The target was an excisionase-family DNA-binding domain from Cetobacterium.

Target sequence: MKKSFIKEHLGGKNDLITVAELSDALLISKKTVYRMIKNNKVDSIKLGGYYAIKTSSAKKLIKGGI

Starting nanobody binder, numbered sequentially: EVQLVESGGGLVQPGGSLRLSCAASGFTDPIINVGWFRQAPGQEREFVALIVWAVDFPDYEDSAKGRFTISRDNAKNTVYLQMNSLKPEDTGVYFCAAGSYSRRTGEVPKYWGQGTQVTVSS

A model of the two together, with the target as the first chain:
């Protein structure tokens, strides 16, 4: 999956987003995103040398906000 | 109208503990992060801790790790900061804040409480 295809912000038509994209969309550090992945707080897939996060999982974080 | 109401501040001796509370209400859009900032006299406001609300997931400033615990009560829309092993350098006004935050972009939370004073002195 190409980075340019993944660059659309959260809520686009892509099924997957990068760690950097989720970090930017939620305005939290990449370190926190990696910790969330480790703790199963978001759904992700490992694609070779990087993680991709399911957009549906990212949307649930927004819906579950205060 | 958005309201963040802090409580639980006070005077405590070094090594002591305090629990801060922040009751949140009045949001029309979902807010992803709620947390705490503090400001010592003559200093800039600094990040202490936040929680990613939907998944109850905390993030901490390095000096707070191991001593402070952020938590939430979803039913009450309330955020807590349990502060243990307090040091004089923890003295300051602690603000509850809600909204996006990023050191990278300079984004600061949109909503702020009035603050609660925490004083740690021997």
């Amino acid at each position: 999956m190409k980075k340019s295809f993944i660059k659309e912000h959260l809520g686009g038509k892509n099924d997957l987003i990068t760690v950097a994209e989720l970090s930017d969309a939620l305005l939290i550090s990449k370190k926190t995103v990696y910790r969330m992945i480790k703790n199963n707080k978001v759904d992700s897939i490992k694609l070779g040398g990087y993680y991709a996060i399911k957009t549906s999982s990212a949307k649930k974080l927004i819906k579950g906000g205060i | 109208e958005v309201q963040l109401v802090e409580s639980g501040g006070g005077l405590v001796q070094p090594g002591g503990s305090l629990r801060l509370s922040c009751a949140a209400s009045g949001f029309t859009d979902p807010i992803i992060n709620v947390g705490w900032f503090r400001q010592a006299p003559g200093q800039e406001r600094e990040f202490v801790a936040l929680i990613v609300w939907a998944v109850d997931f905390p993030d901490y400033e390095d000096s707070a790790k191991g001593r402070f615990t952020i938590s939430r009560d979803n039913a009450k829309n309330t955020v807590y900061l349990q502060m243990n092993s307090l040091k004089p350098e923890d003295t300051g006004v602690y603000f509850c804040a809600a909204g996006s935050y990023s050191r990278r972009t300079g984004e600061v939370p949109k909503y702020w409480g009035q603050g609660t004073q925490v004083t740690v002195s021997s």

All structures and mutational effects were computed by a structure prediction model, and none was measured in the laboratory.

The first mutant combined Ile31→Glu, Ile32→Lys and Trp53→Met. In the binder's CDR1, Ile31 lay against target Ile66 and shared a backbone hydrogen bond with it, while Ile32 touched target Leu26 and Ile62. In CDR2, Trp53 covered target Gly65 and Ile66. Predicted affinity fell, and the starting design remained the baseline. The model could not place the mutant reliably. Charges probably suited this nonpolar surface poorly, although the three effects could not be separated.

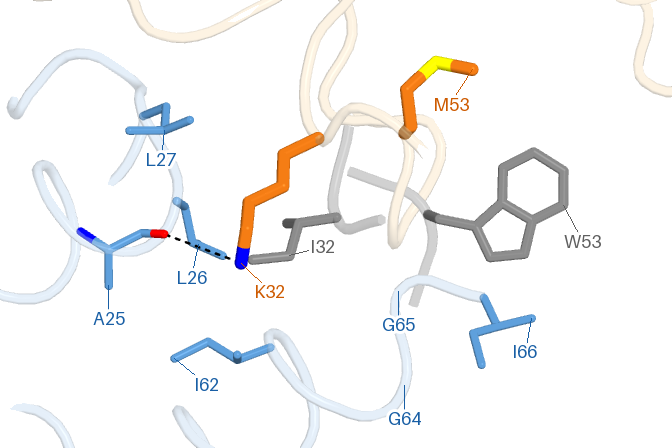
Ile32→Lys and Trp53→Met near target Leu26, Ile62 and Ile66, with old side chains gray, new ones orange and target residues blue. Here and below, any dashes link polar atoms that lie close in one sampled model; the text follows the consensus of the predictions, so the two can differ.

Phe27→Tyr added a hydroxyl to a CDR1 ring that rested on target Ile66. The mutation was predicted to be deleterious, and no dependable binding mode emerged. A polar group may have been unwelcome beside the isoleucine.

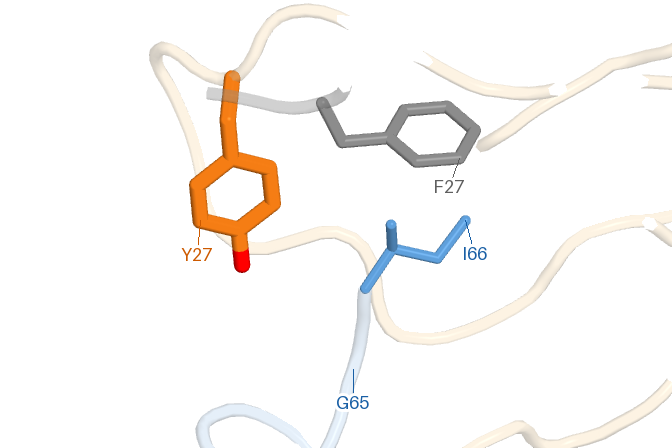
Phe27→Tyr beside target Gly65 and Ile66.

Ser102→Phe, Arg104→Ala and Glu107→Arg altered CDR3, where Ser102 and Glu107 touched target Leu27 and Arg104 formed a salt bridge with target Asp24. Predicted affinity rose, and this mutant became the baseline. Arg107 took over the salt bridge, Ala104 only grazed the aspartate, and Phe102 had no consistent partner. Elsewhere, binder Leu50 gained contact with target Ile28, binder Pro30 and Val34 left target Gly65 and Ile66, and binder Val55 lost its backbone hydrogen bond to target Lys41. Reversing a negative charge near the aspartate plausibly helped, but no mutation was tested alone.

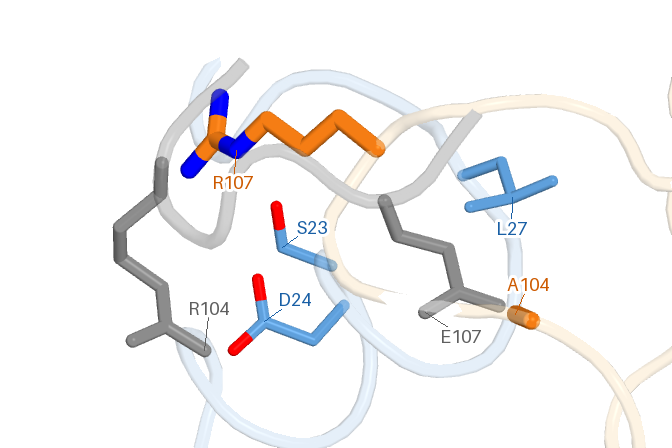
Glu107→Arg and Arg104→Ala near target Ser23, Asp24 and Leu27, with the old binder superposed on the new pose.

Asp59→Tyr, Tyr101→Leu and Ala104→Phe were introduced together. In CDR2, Asp59 touched and hydrogen-bonded to target Thr32; in CDR3, Tyr101 contacted target Ile62 and Ala104 brushed target Asp24. Predicted affinity was much lower, with no reliable complex. Losing the aspartate's hydrogen bond may have contributed, as may either CDR3 change.

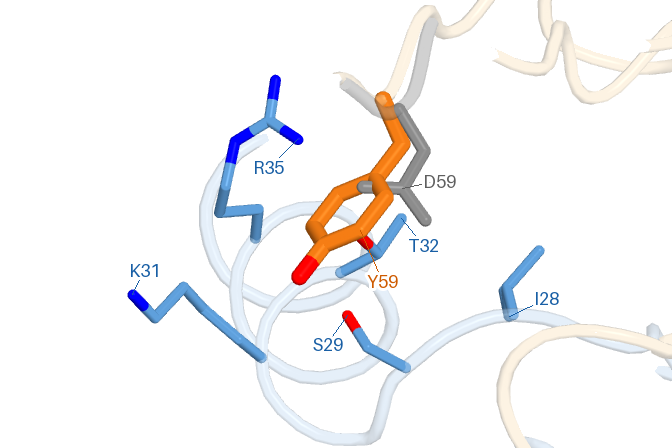
Asp59→Tyr, superposed on the baseline pose, near target Ser29, Thr32 and Arg35.

Ala54→Val enlarged a CDR2 residue that sat against target Leu61 and Gly64. By the model, this mutant was less likely to bind, and its position was uncertain. A branched side chain probably needed more room than the end of the target helix allowed.

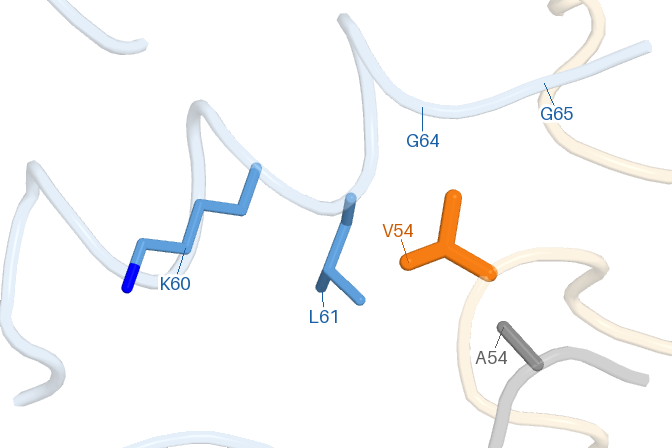
Ala54→Val beside target Lys60, Leu61 and Gly64.

Trp53→Phe shrank the CDR2 aromatic group spanning target Gly65 and Ile66. Predicted affinity was lower. Phenylalanine still reached the isoleucine but no longer the glycine, suggesting that the broader indole covered the target's C-terminal tail better.

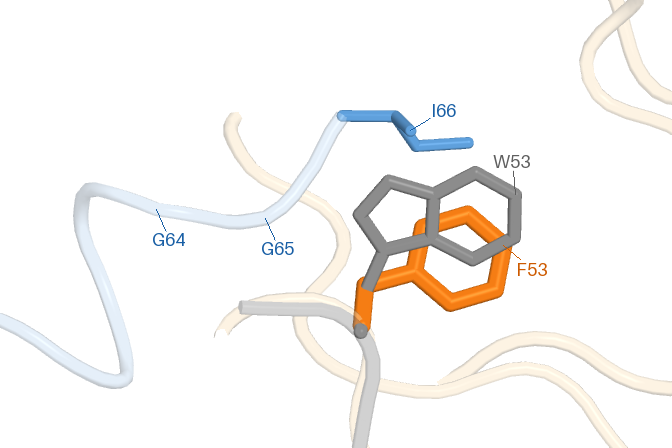
Trp53→Phe beside target Gly64, Gly65 and Ile66.

Ala54→Trp replaced the binder methyl group facing target Leu61 and Gly64 with an indole. Predicted affinity fell steeply, and the model settled on no clear arrangement. The penalty exceeded that for valine, consistent with a tight space in which added bulk became increasingly costly.

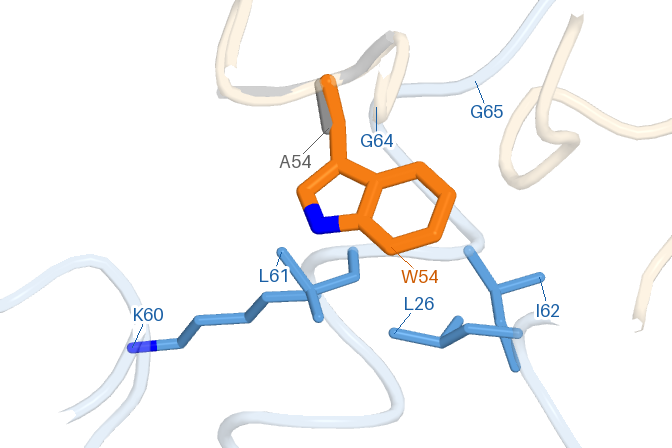
Ala54→Trp, superposed on the baseline pose, near target Leu61, Ile62 and Gly64.

Asp59→Pro changed the CDR2 residue hydrogen-bonded to target Thr32. It was predicted to be strongly deleterious, leaving no trustworthy structure of the complex. Proline's side chain cannot form that bond, and its ring may also have strained the binder's backbone.

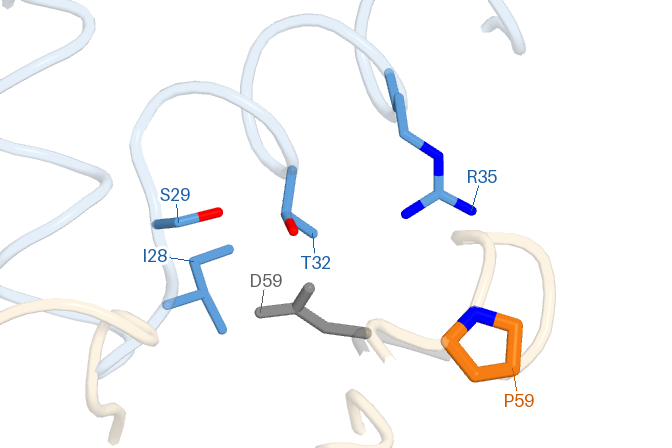
Asp59→Pro, superposed on the baseline pose, near target Ile28, Thr32 and Arg35.

Another mutant carried Phe57→Leu, Asp59→Lys and Val108→Ile. In CDR2, Phe57 lay among target Thr32, Arg35, Met36, Asn39 and Lys41, and Asp59 bonded to the same threonine; in CDR3, Val108 scarcely reached target Leu27. The model found binding far less likely and gave no firm placement. Lysine may have been repelled by target Arg35, while leucine offered less packing surface.

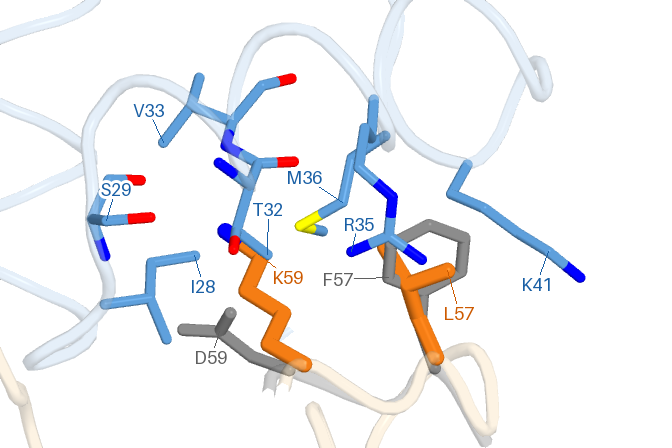
Phe57→Leu and Asp59→Lys, superposed on the baseline pose, near target Thr32, Arg35 and Met36.

Phe57→Leu was then made alone, removing the binder ring that lay along the target helix from Thr32 to Asn39 and against Lys41. Predicted affinity again fell sharply, without a well-defined complex. This mutation was therefore sufficient for a large predicted loss, probably because leucine could not cover target Met36 and its long-chained neighbors as a flat ring did.

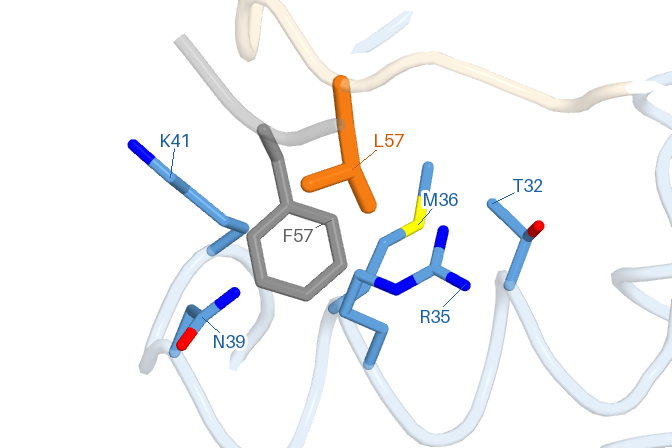
Phe57→Leu among target Thr32, Arg35, Met36, Asn39 and Lys41.

Val52→Met lengthened a CDR2 side chain nestled against target Ile28 and Met36. Predicted affinity was far lower, and the new contacts could not be assigned. Both residues are hydrophobic, so the site seemed to need valine's compact shape as well.

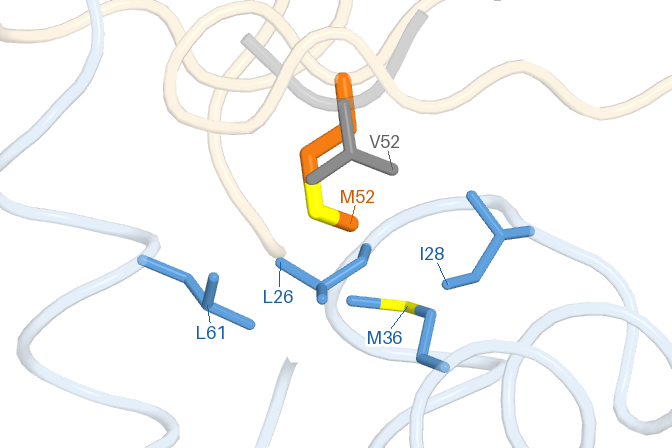
Val52→Met near target Leu26, Ile28, Met36 and Leu61.

Arg103→Ser changed a CDR3 residue with no persistent contact to the target. The mutation was predicted to be beneficial and joined the baseline. Binder Ser103 made only glancing contact with target Leu27, so the contacts did not explain the gain.

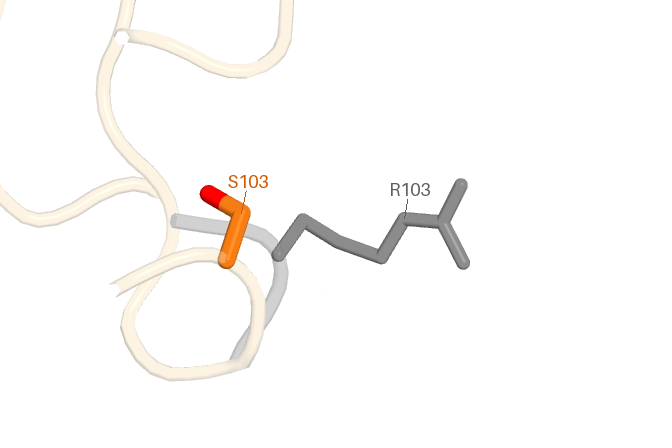
Arg103→Ser, with no target residue near enough to be drawn.

Ile31→Trp enlarged the CDR1 residue that held target Ile66 through packing and a backbone hydrogen bond. By the model, the mutant was much less likely to bind, and its orientation was unresolved. The indole may have fitted poorly against the target's terminal residue.

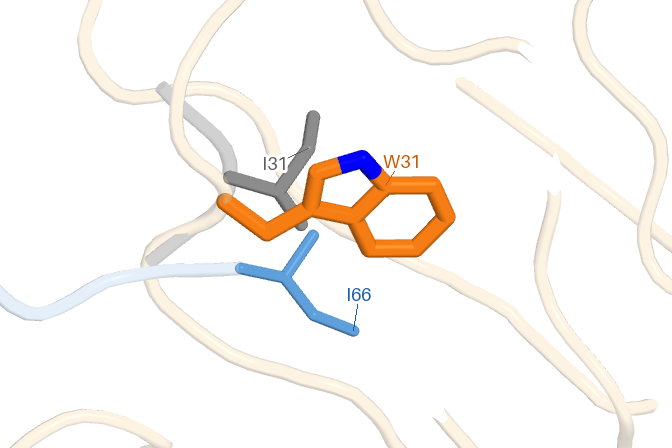
Ile31→Trp beside target Ile66.

Ile32→Val trimmed one carbon from the CDR1 side chain touching target Leu26 and Ile62. Predicted affinity was higher, and the mutation was carried forward. Valine kept both contacts, and neighboring binder Asn33 gained a hydrogen bond to the backbone of target Leu27. The smaller residue may have let the loop settle closer while staying nonpolar.

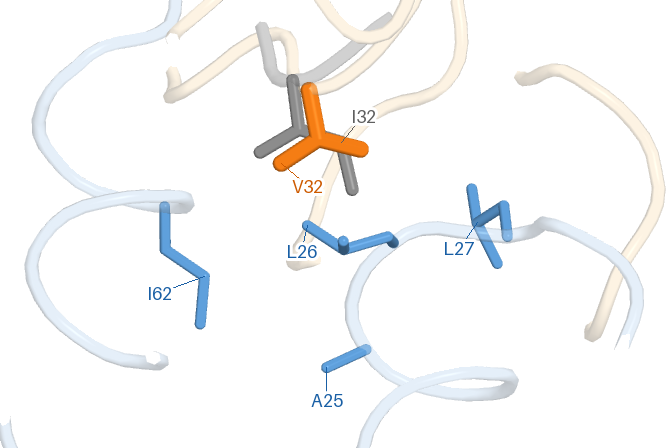
Ile32→Val near target Leu26, Leu27 and Ile62.

Ile31→Val, Phe57→Ile and Tyr101→Glu spanned all three CDRs. In the baseline binder, Ile31 held target Ile66, Phe57 covered the patch around target Met36, and Tyr101 touched target Ala25 and Ile62. Predicted affinity fell greatly. Val31 kept only its backbone hydrogen bond, Ile57 only target Met36, and Glu101 only target Ile62. Binder Asp59 lost a salt bridge with target Arg35 and engaged target Ile28 and the Ser29 backbone. Binder Asn33 lost its new hydrogen bond and binder Val52 left target Met36, while binder Pro30 reached target Ile62. Thinner packing at several sites probably shared the blame.

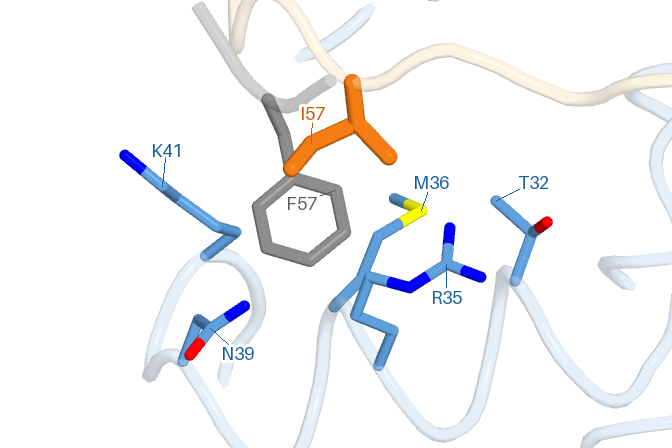
Phe57→Ile among target Thr32, Arg35, Met36, Asn39 and Lys41.

Ile31→Trp was repeated on the baseline containing Val32, where the binder's isoleucine still leaned on and hydrogen-bonded to target Ile66. It was again predicted to be strongly deleterious. The backbone bond survived, but the packing did not, suggesting that side-chain fit mattered beyond the bond itself. Binder Asn33 and Arg107 also lost hydrogen bonds to the target backbone at Leu27 and Ile28, and binder Tyr101 left target Ala25. New contacts of binder Pro30 with target Gly65 and binder Arg107 with target Leu27 apparently did not compensate.

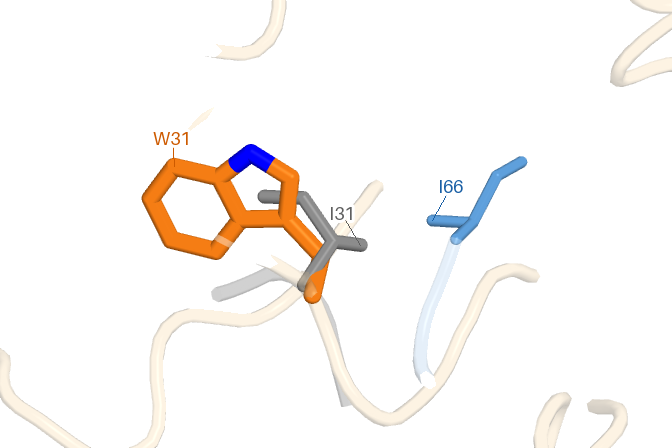
Ile31→Trp beside target Ile66, with the old binder superposed on the new pose.

The best design carried Ile32→Val, Ser102→Phe, Arg103→Ser, Arg104→Ala and Glu107→Arg. Its predicted affinity was far higher than that of the starting nanobody, and its interface was modelled with moderate confidence.

Final sequence: EVQLVESGGGLVQPGGSLRLSCAASGFTDPIVNVGWFRQAPGQEREFVALIVWAVDFPDYEDSAKGRFTISRDNAKNTVYLQMNSLKPEDTGVYFCAAGSYFSATGRVPKYWGQGTQVTVSS

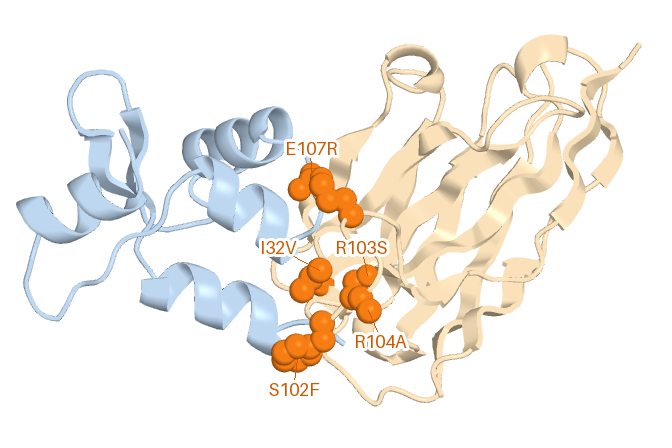
The final complex, with the target pale blue, the binder pale orange and side chains that differ from the start as orange spheres.

Overall, the predictions favored a closely fitted hydrophobic interface carried by CDR1 and CDR2. They preferred aromatic binder residues on broad surfaces: Phe57 around target Met36, Trp53 over target Gly65 and Ile66, and Phe27 beside that same isoleucine. Elsewhere they preferred aliphatic ones: Ile31 on target Ile66, Val32 on target Leu26 and Ile62, Val52 on target Ile28 and Met36, and Ala54 on target Leu61 and Gly64.

Around this core, the favored design paired binder Asp59 with target Thr32 and Arg35, and binder Asn33 with the target backbone at Leu26 and Leu27. In CDR3, Tyr101 covered target Ala25 and Ile62, and Arg107 engaged target Ser23, Asp24 and the Ile28 backbone, although neither binder position was mutated alone. The predictions argued against added bulk at binder positions 31, 52 and 54, smaller side chains at 53 and 57, a hydroxyl at 27, and replacing Asp59. Less certainly, they also disfavored charges at 31 and 32.